The target is RelE, the cytotoxic translational repressor of a Pseudomonadota toxin-antitoxin system: MLFMHTVVETPEYLSAAKKAGMTDGEREAAVEFLANNPDAGDIIPGTGGCRKVRIAKEGKGKSGGYRVITFYTMEDEPVFLLTVISKGKQANLTAAQKSDLKKGKGK

The starting binder is an antibody Fv: VH: QVQLQQWGAGLLKPSETLSLTCAVYGGSFSSALWSWIRQPPGKGLEWIGEIDASGSTNYNPSLKSRVTMSVDTSKNQFSLKVSSVTAADTAVYFCARWDDFDNVFDVWGKGTTVTVSS VL: QSVLTQPPSASGTPGQRVSISCSGSSSNIGLHDVWWYQQLPGTAPKLLIFDNNMRPSGVPDRFSGSKSGTSASLAISGLRSEDEADYYCAAYGEDEVTKVFGTGTKVTVL

Structure prediction before any mutation:
């Protein structure tokens, strides 16, 4: 049985994914995972309900390659991919980034 | 590797102001949140507050009225002041880095023992 | 902020499994990841578990974490004498800013 939610890759997410070095395969895997698991990840304090979701980096044996930042509220709404961070490019969200997420939700 | 080196006066009298400083080596000062955490003798850990490179702070509500933190970005240092100390402020004080990727304190200073005596 | 409550002590003999509970609320553990620290006597805390159940490099696989509802648990299987330490859970508090540590558990190896 296949459950699919719409996944929206926002312009900000696509730009961040390119800067983080995500491959097309990694982006496709993230979309497929979140389409089937729209409420995955942990709530990020201070963002008004955004979540961060671990997505594996190709060639790594362990999780923690990327954190895709998502927003999802209801079963009948899309999962929005708002941005992404990686340990090697940006290890922490800044206070400004958290505030922007709370205000805009990446739309 | 990021390393934290901390210092400050270890012996205070009641009503004095506790003042500690932590220097950050081997990493980006501007990309993290910097915290102070204390541990009274034989007791648990208590988060005091955090500060970013812009000087923006968050404090534990239970201590907020007496706590001030500051940064000196030219030296990659951050500092803690606790006013009007009492014996209840006797503790080991740690500085630490908050890693927002994993939601953890991943680097700790070695601790500074502060004793408040009469 | 709601307290993260741990038993004050736990003990076992070498080779046994010891579990440490961390009881919180829907506002902290119910919403946020739990992490665990090991503190050997006279030292700074050391990260043991993050993201509820993940181990940093260098932490043996006999340490495991879990979370269910408003509670979290740390388990130590194959208990060894070097595991004698204080253990603290931690999570964001209800204001989503304050980091709250659990009350702490002293583990004794008999």
């Amino acid at each position: 049985m296949l459950f699919m939610h719409t996944v929206v890759e926002t312009p900000e997410y696509l730009s961040a994914a390119k800067k983080a070095g995500m491959t097309d395969g990694e982006r496709e895997a993230a979309v497929e995972f979140l389409a089937n698991n729209p409420d995955a990840g942990d709530i990020i304090p201070g963002t008004g309900g955004c979540r961060k979701v671990r997505i594996a980096k190709e060639g790594k044996g362990k999780s923690g390659g990327y954190r895709v930042i998502t927003f999802y509220t209801m079963e009948d709404e899309p999962v929005f991919l708002l941005t992404v961070i990686s340990k090697g490019k940006q290890a922490n969200l800044t206070a400004a980034q958290k505030s922007d997420l709370k205000k805009g939700k990446g739309k | 590797q990021v390393q934290l080196q901390q210092w400050g006066a270890g012996l205070l009298k009641p009503s004095e102001t506790l003042s500690l400083t932590c220097a950050v080596y081997g990493g980006s000062f501007s990309s993290a949140l910097w915290s102070w955490i204390r541990q009274p003798p034989g007791k648990g850990l208590e988060w005091i507050g955090e500060i970013d490179a812009s000087g923006s702070t968050n404090y534990n509500p239970s201590l907020k009225s007496r706590v001030t933190m500051s940064v000196d970005t030219s030296k990659n240092q951050f500092s803690l002041k606790v006013s009007s100390v009492t014996a209840a402020d006797t503790a080991v004080y740690f500085c630490a880095r908050w890693d927002d990727f994993d939601n953890v304190f991943d680097v700790w200073g070695k601790g500074t023992t502060v004793t408040v005596s009469s | 902020q709601s307290v993260l409550t741990q038993p004050p002590s736990a003990s076992g003999t070498p080779g046994q499994r010891v579990s440490i509970s961390c009881s919180g609320s829907s506002s902290n553990i119910g919403l946020h990841d739990v992490w665990w620290y090991q503190q050997l006597p006279g030292t700074a805390p050391k990260l043991l578990i993050f993201d509820n159940n993940m181990r940093p490099s260098g932490v043996p696989d006999r340490f495991s974490g879990s979370k269910s509802g408003t509670s979290a648990s740390l388990a130590i299987s194959g208990l060894r004498s070097e595991d004698e330490a204080d253990y603290y859970c931690a999570a964001y508090g209800e204001d989503e800013v304050t980091k709250v540590f659990g009350t702490g558990t002293k583990v004794t190896v008999l």

The site on RelE combines strand residues Arg51, Lys52, Arg54, Tyr66, Arg67, Ile85 and Ser86 with loop residues Gly41, Asp42, Ile43, Pro45, Gly65, Lys87, Gln90, Ala91 and Asn92. Binder residues carry H: or L: for the heavy or light chain, and target residues have no prefix. Numbering is sequential along each chain. All structures and outcomes here are computational predictions, and none comes from an assay. Each trial is built on and compared with the baseline, the best design up to that point.

What happens when H:Phe101→Tyr in CDR-H3 is combined with L:Tyr92→Phe in CDR-L3?

Result: The variant ranks far lower, and the starting design remains the baseline. H:Phe101 nestles against Tyr66, Arg67, Ile85, Ser86 and Lys87, while L:Tyr92 rests on Pro45. With one ring gaining a hydroxyl and the other losing one, the binder cannot be placed reliably. The added hydroxyl may crowd a snug site, but this trial cannot separate the two mutations.

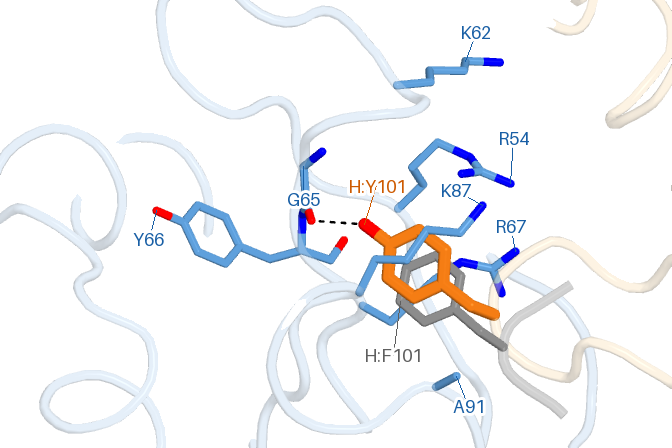
H:Phe101→Tyr with Tyr66, Arg67 and Lys87, showing the old side chain in gray, the new one in orange and target residues in blue. The close-ups each come from a single predicted structure, whose polar contacts are dashed; the description keeps to bonds found in a majority of the models.

How does L:Met54→Thr, in CDR-L2, fare?

Result: It scores below the baseline and is dropped. The methionine only grazes Ser63, yet the threonine variant has no dependable modelled position. A shorter, branched side chain could alter the local shape of the binder, but so faint a contact does not explain the result.

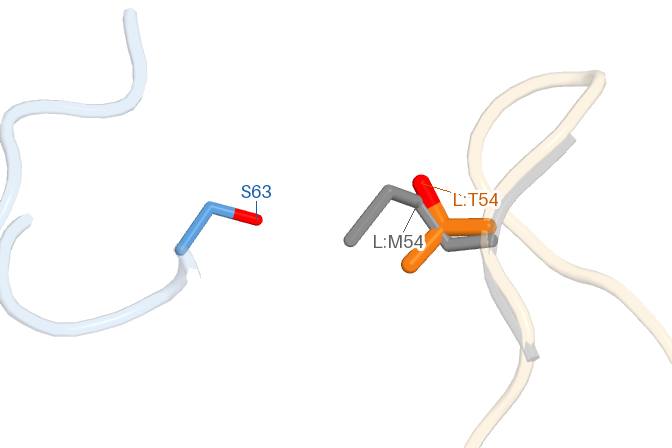
L:Met54→Thr with Ser63, the variant overlaid on the baseline's pose.

What is the effect of H:Asp100→Gln in CDR-H3?

Result: The predicted effect is positive, and H:Gln100 enters the baseline. The aspartate forms a salt bridge with Lys98, lies against Asn92, and makes backbone hydrogen bonds to Lys52 and Asn92. Glutamine gives up the salt bridge but keeps the Lys52 bond and the packing, and now bonds to Asn92 through its side chain. The longer, neutral amide may be a better partner for that asparagine.

Neighboring changes could also contribute. H:Asp102 gains a backbone hydrogen bond to Arg54, and L:Phe50 settles against the same arginine. Meanwhile, H:Ser31 loses its bond to Asn92, H:Asp99 its salt bridge with Lys87, and L:Tyr92 its contact with Pro45.

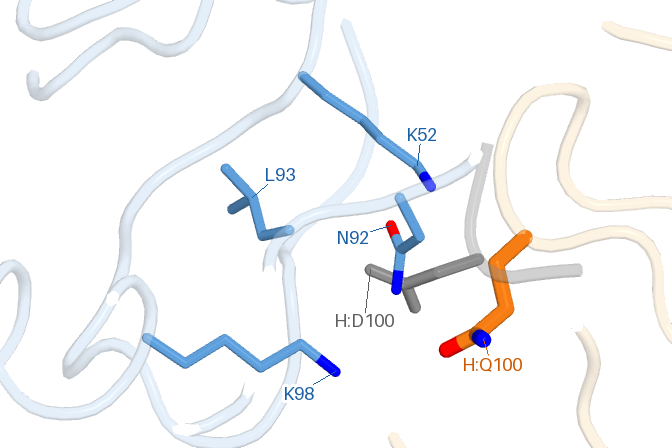
H:Asp100→Gln with Lys52, Asn92, Leu93 and Lys98.

What follows from pairing L:Asp33→Ala in CDR-L1 with L:Met54→Lys in CDR-L2?

Result: The pair is strongly disfavored by the calculation, and neither mutation is kept. L:Asp33 sits against Asp42 and makes a backbone hydrogen bond to it, despite their shared negative charge. L:Met54 has no consistent target contact in this baseline. The variant's placement is uncertain, so explanations are tentative: alanine may sacrifice useful packing, or lysine may be unwelcome near so basic a surface.

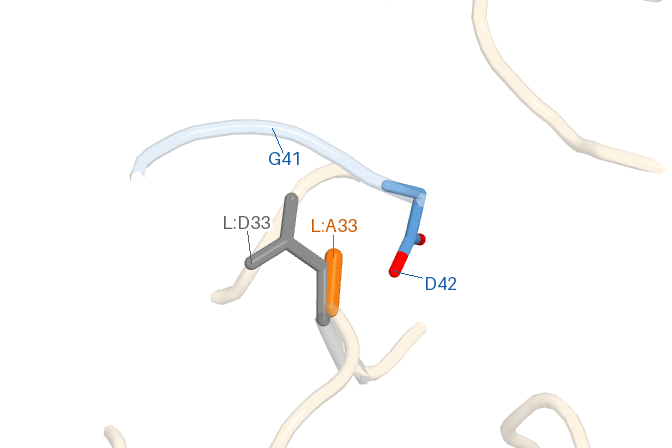
L:Asp33→Ala with Gly41 and Asp42, the variant superimposed on the baseline's pose.

Where does L:Tyr92→Thr, in CDR-L3, leave the design?

Result: It ranks lower, so the tyrosine stays. In this baseline the ring leans on Asp42, whereas the threonine variant yields no trustworthy arrangement of the complex. A small side chain plausibly cannot cover the surface that tyrosine reaches.

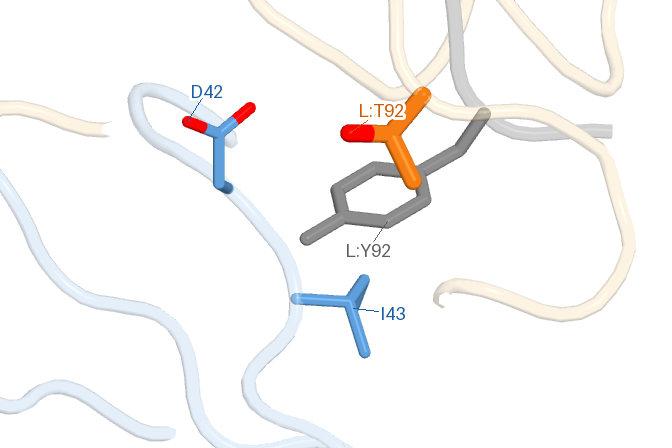
L:Tyr92→Thr with Asp42 and Ile43.

How does the design respond to H:Asp102→Tyr in CDR-H3?

Result: This mutation is expected to reduce affinity sharply and is set aside. The aspartate forms salt bridges with Arg54 and Lys87, plus a backbone hydrogen bond to Arg54. Tyrosine puts a bulky, neutral ring in its place, and no clear binding mode emerges. Both lost charge and added size are likely costs.

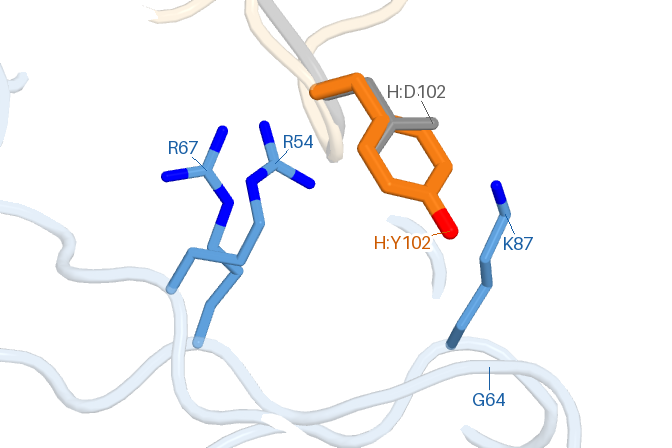
H:Asp102→Tyr with Arg54, Arg67 and Lys87, the variant overlaid on the baseline's pose.

What do L:Asp33→Asn in CDR-L1 and L:Asp51→Glu in CDR-L2 do together?

Result: The variant scores above the baseline, and both mutations are carried forward. L:Asn33 stays against Asp42 and offers it a side-chain hydrogen bond, replacing an acid next to an acid with a similarly sized amide. L:Glu51 preserves the aspartate's salt bridge with Arg54 and adds packing there, although its own charge comes close to Asp42 and L:Phe50 loses its packing on Arg54. Relief of repulsion at L:Asn33 and the longer reach of L:Glu51 are both plausible benefits, but neither is tested alone.

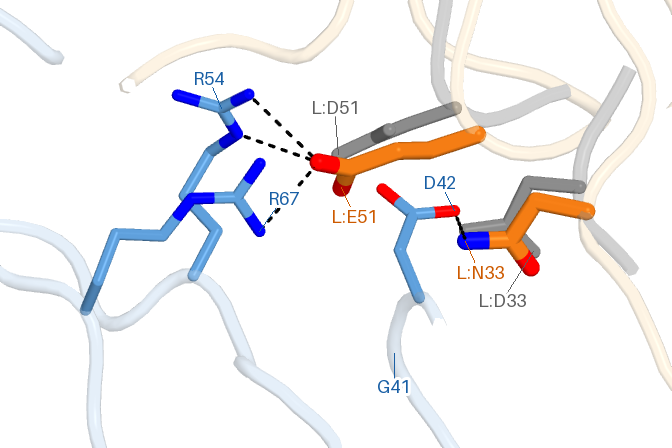
L:Asp33→Asn and L:Asp51→Glu with Gly41, Asp42, Arg54 and Arg67.

What does H:Phe101→His do in CDR-H3?

Result: The predicted effect is strongly negative, and phenylalanine is retained. Its ring is surrounded by Tyr66, Arg67, Ile85, Ser86, Lys87 and Ala91, and its backbone bonds to Arg67. The histidine variant cannot be positioned with confidence. A smaller, more polar ring probably makes a poor match for the nonpolar parts of those residues.

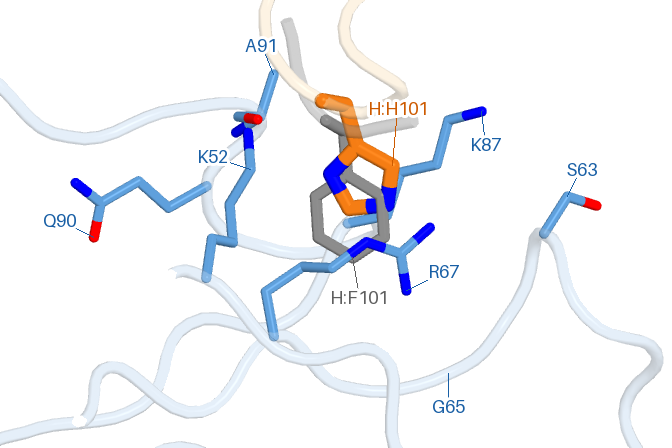
H:Phe101→His with Lys52, Arg67, Lys87 and Ala91.

How does L:Glu51→Trp, in CDR-L2, compare with the baseline?

Result: It scores far below, so L:Glu51 remains. Glutamate lies along Arg54 and pairs with its charge. Tryptophan can stack on arginine in principle, but it cannot form a salt bridge and needs much more room. Either drawback could matter, though the modelled complex is too uncertain to show which.

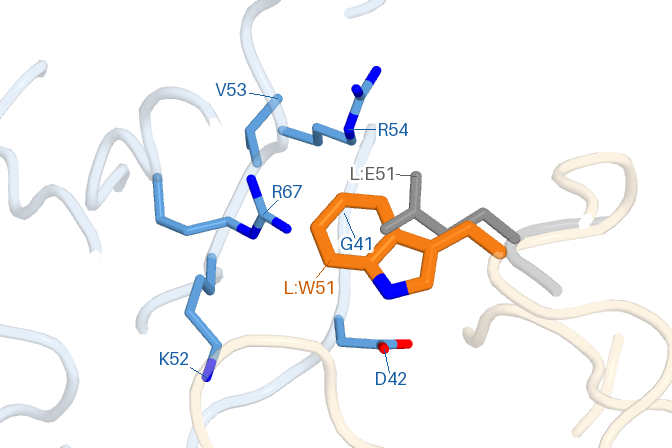
L:Glu51→Trp with Asp42, Lys52, Arg54 and Arg67.

What comes of H:Gln100→His in CDR-H3 alongside the framework mutation L:Phe50→Val?

Result: The combination ranks far lower and is discarded. H:Gln100 hydrogen-bonds to Asn92 and, through its backbone, to Lys52, while L:Phe50 now only brushes Arg54. No reliable contacts can be assigned to the variant. Histidine may not reproduce the amide's bonding geometry, and valine may disturb framework packing, but their effects cannot be disentangled.

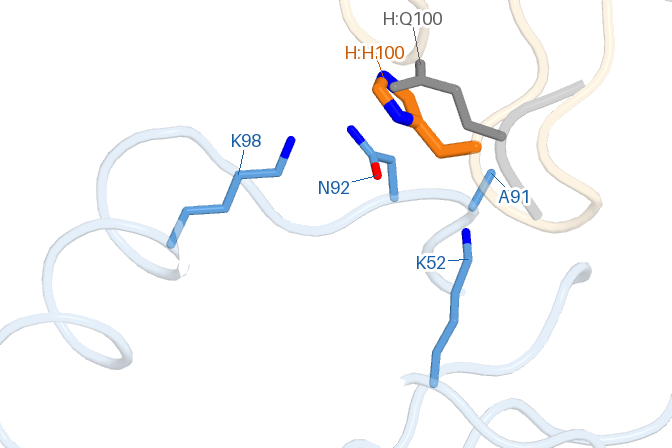
H:Gln100→His with Lys52, Ala91, Asn92 and Lys98.

What happens with an aliphatic side chain in CDR-H3, through H:Phe101→Leu?

Result: The calculation strongly disfavors it, leaving the baseline unchanged. Phenylalanine spans the surface from Tyr66 and Arg67 to Ile85 and Ala91, and with leucine the binder finds no well-defined placement. Leucine is also hydrophobic, which suggests that the ring's size and flat shape matter too.

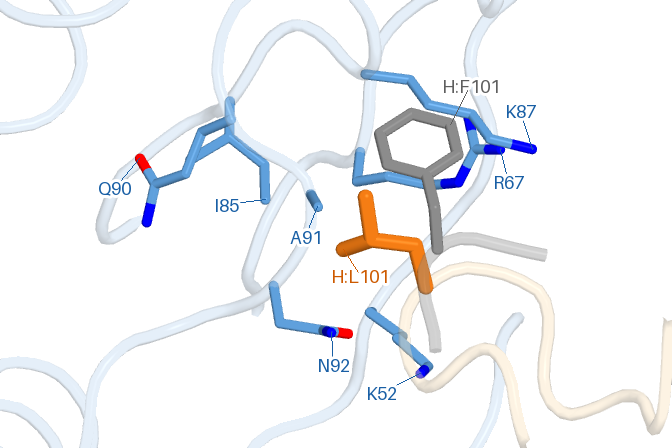
H:Phe101→Leu with Arg67, Ile85, Lys87 and Ala91.

What is the outcome of L:Glu96→His in CDR-L3?

Result: It is expected to enhance affinity greatly, and the variant becomes the baseline. Both glutamate and histidine rest against Ile43, so the direct contact alone does not explain the gain. Elsewhere, L:His32 gains packing and a hydrogen bond with Asp42, H:Asp102 gains a backbone hydrogen bond to Arg67, and the charge of L:Glu51 no longer lies close to Asp42. Removing an acid may let the light chain settle more comfortably around the Asp42 loop.

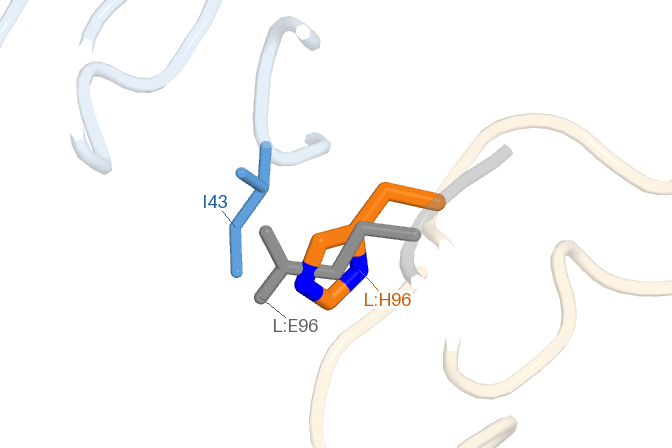
L:Glu96→His with Ile43.

How does H:Asp102→Gln, in CDR-H3, affect the design?

Result: The variant ranks lower and is not adopted. Aspartate has salt bridges with Arg54 and Lys87 and a backbone bond to Arg67, whereas glutamine makes only glancing contact with Arg67. H:Phe101 also loses its main-chain hydrogen bond with Ala91. New packing between L:Asn33 and Gly41 apparently does not make up for these losses.

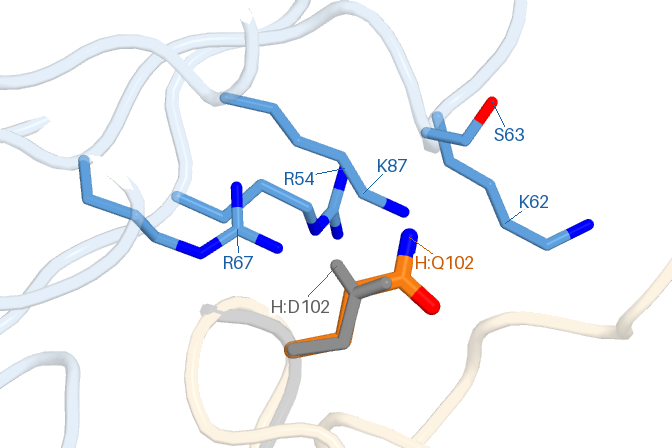
H:Asp102→Gln with Arg54, Ser63, Arg67 and Lys87.

What about the shorter amide, H:Asp102→Asn?

Result: Its predicted effect is also negative, and aspartate stays. Asparagine touches Ser63 and hydrogen-bonds to that residue's backbone and to Arg67, but the salt bridges are gone. Again, L:Asn33 picks up Gly41 and H:Phe101 loses its bond with Ala91. Because asparagine is nearly the size of aspartate, the missing charge is the likeliest cause.

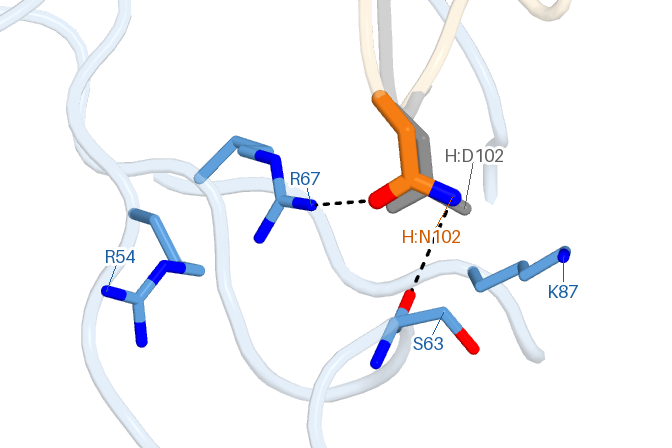
H:Asp102→Asn with Arg54, Ser63, Arg67 and Lys87.

How do H:Asp102→Glu in CDR-H3 and L:Glu51→Tyr in CDR-L2 fare as a pair?

Result: They score far below the baseline, and both are dropped. H:Glu102 keeps the charge but pairs with Arg67 instead of Arg54 and Lys87. L:Tyr51 still lies against Arg54 and hydrogen-bonds to Arg67, but lacks the salt bridges that L:Glu51 makes with both. H:Asp99 takes up a salt bridge with Lys87 and H:Phe101 meets Gly64, while backbone bonds from H:Phe101 to Ala91 and from L:Leu31 to Arg51 disappear. The rearranged charge network probably fits less well, though neither mutation can be singled out.

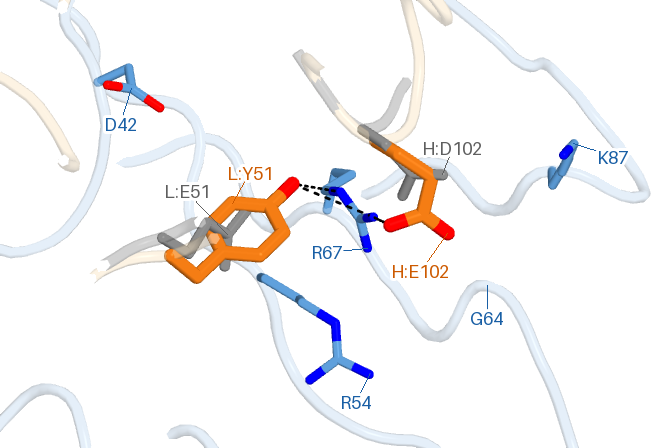
H:Asp102→Glu and L:Glu51→Tyr with Asp42, Arg54, Arg67 and Lys87.

What does H:Phe101→Leu do now that the baseline carries L:His96?

Result: Once more it ranks far lower, and phenylalanine is kept. This time the new contacts can be read: leucine reaches Lys87 and Ala91 but no longer packs against Tyr66, Arg67, Ile85 or Ser86, and the position's backbone hydrogen bonds vanish. H:Asp102 trades its backbone bond to Arg67 for a salt bridge, L:Glu51 loses its bridge to Arg67, and H:Asn103 loses its bond to Lys52. The ring appears both to fill the site and to hold nearby polar contacts in place.

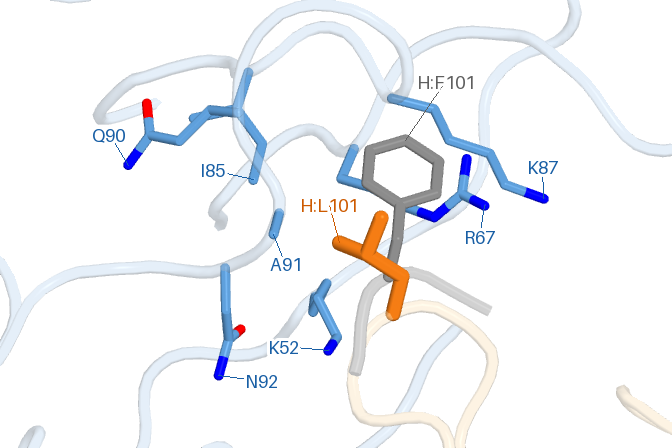
H:Phe101→Leu with Lys52, Arg67, Ile85, Lys87 and Ala91.

What happens when H:Ser31→Gly in CDR-H1 accompanies H:Asp102→Asn in CDR-H3?

Result: The pair is disfavored by the calculation, and the baseline stands. Neither H:Ser31 nor its replacement contacts the target consistently. H:Asn102 hydrogen-bonds to Arg67 but forfeits the salt bridges with Arg54 and Lys87. H:Phe101 loses its Tyr66 packing and Ala91 bond, and L:Glu51 its bridge to Arg67. Since asparagine alone also ranks lower, it could account for the outcome without any effect from glycine.

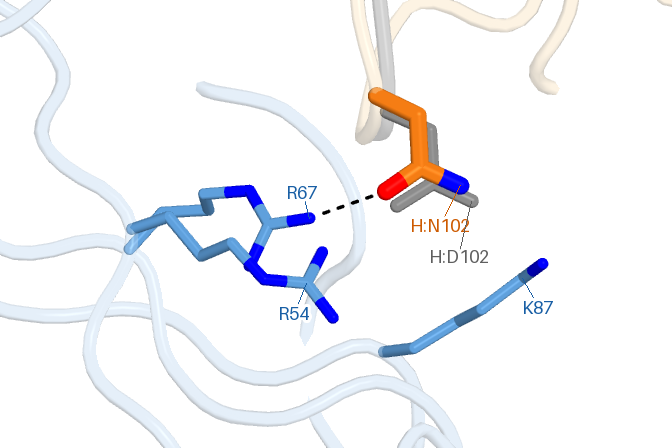
H:Asp102→Asn with Arg54, Arg67 and Lys87.

The best design overall carries H:Asp100→Gln, L:Asp33→Asn, L:Asp51→Glu and L:Glu96→His. It ranks far higher than the start, and its interface is predicted with confidence.

Its sequence is: VH: QVQLQQWGAGLLKPSETLSLTCAVYGGSFSSALWSWIRQPPGKGLEWIGEIDASGSTNYNPSLKSRVTMSVDTSKNQFSLKVSSVTAADTAVYFCARWDQFDNVFDVWGKGTTVTVSS VL: QSVLTQPPSASGTPGQRVSISCSGSSSNIGLHNVWWYQQLPGTAPKLLIFENNMRPSGVPDRFSGSKSGTSASLAISGLRSEDEADYYCAAYGEDHVTKVFGTGTKVTVL

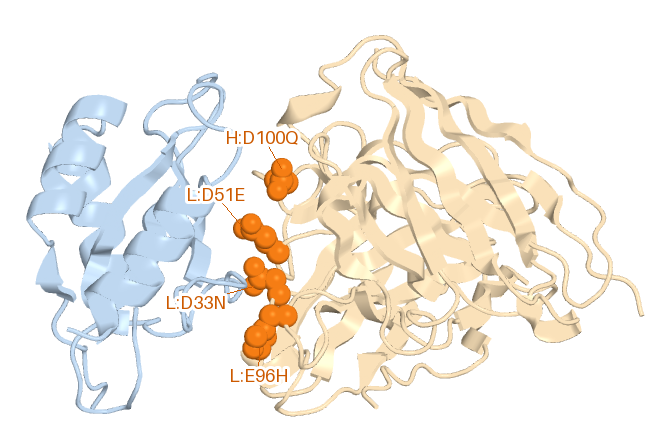
The whole final complex, with RelE in pale blue, the binder in pale orange and side chains that differ from the start as orange spheres.

What does this target want from a binder?

The predictions favor a hydrophobic ring flanked by well-placed polar groups in CDR-H3. H:Phe101 fills the site between Tyr66, Arg67 and the Ile85 to Ala91 segment, the acid of H:Asp102 pairs with Arg54 and Lys87, and the amide of H:Gln100 engages Asn92. From the light chain, L:Glu51 adds an acid facing Arg54 and Arg67.

Around Asp42 and Ile43, the predictions favor polar side chains without negative charge, namely L:His96 and L:Asn33, although the evidence for L:Asn33 is shared with L:Glu51. They also prefer the larger L:Tyr92 and L:Met54 to threonine.

The changes to avoid, on these calculations, are histidine or leucine in place of H:Phe101, a neutral residue in place of H:Asp102, and a bulky aromatic in place of L:Glu51. Although the site is largely basic, acids appear most useful where they meet Arg54, Arg67 and Lys87, and unhelpful beside the Asp42 loop.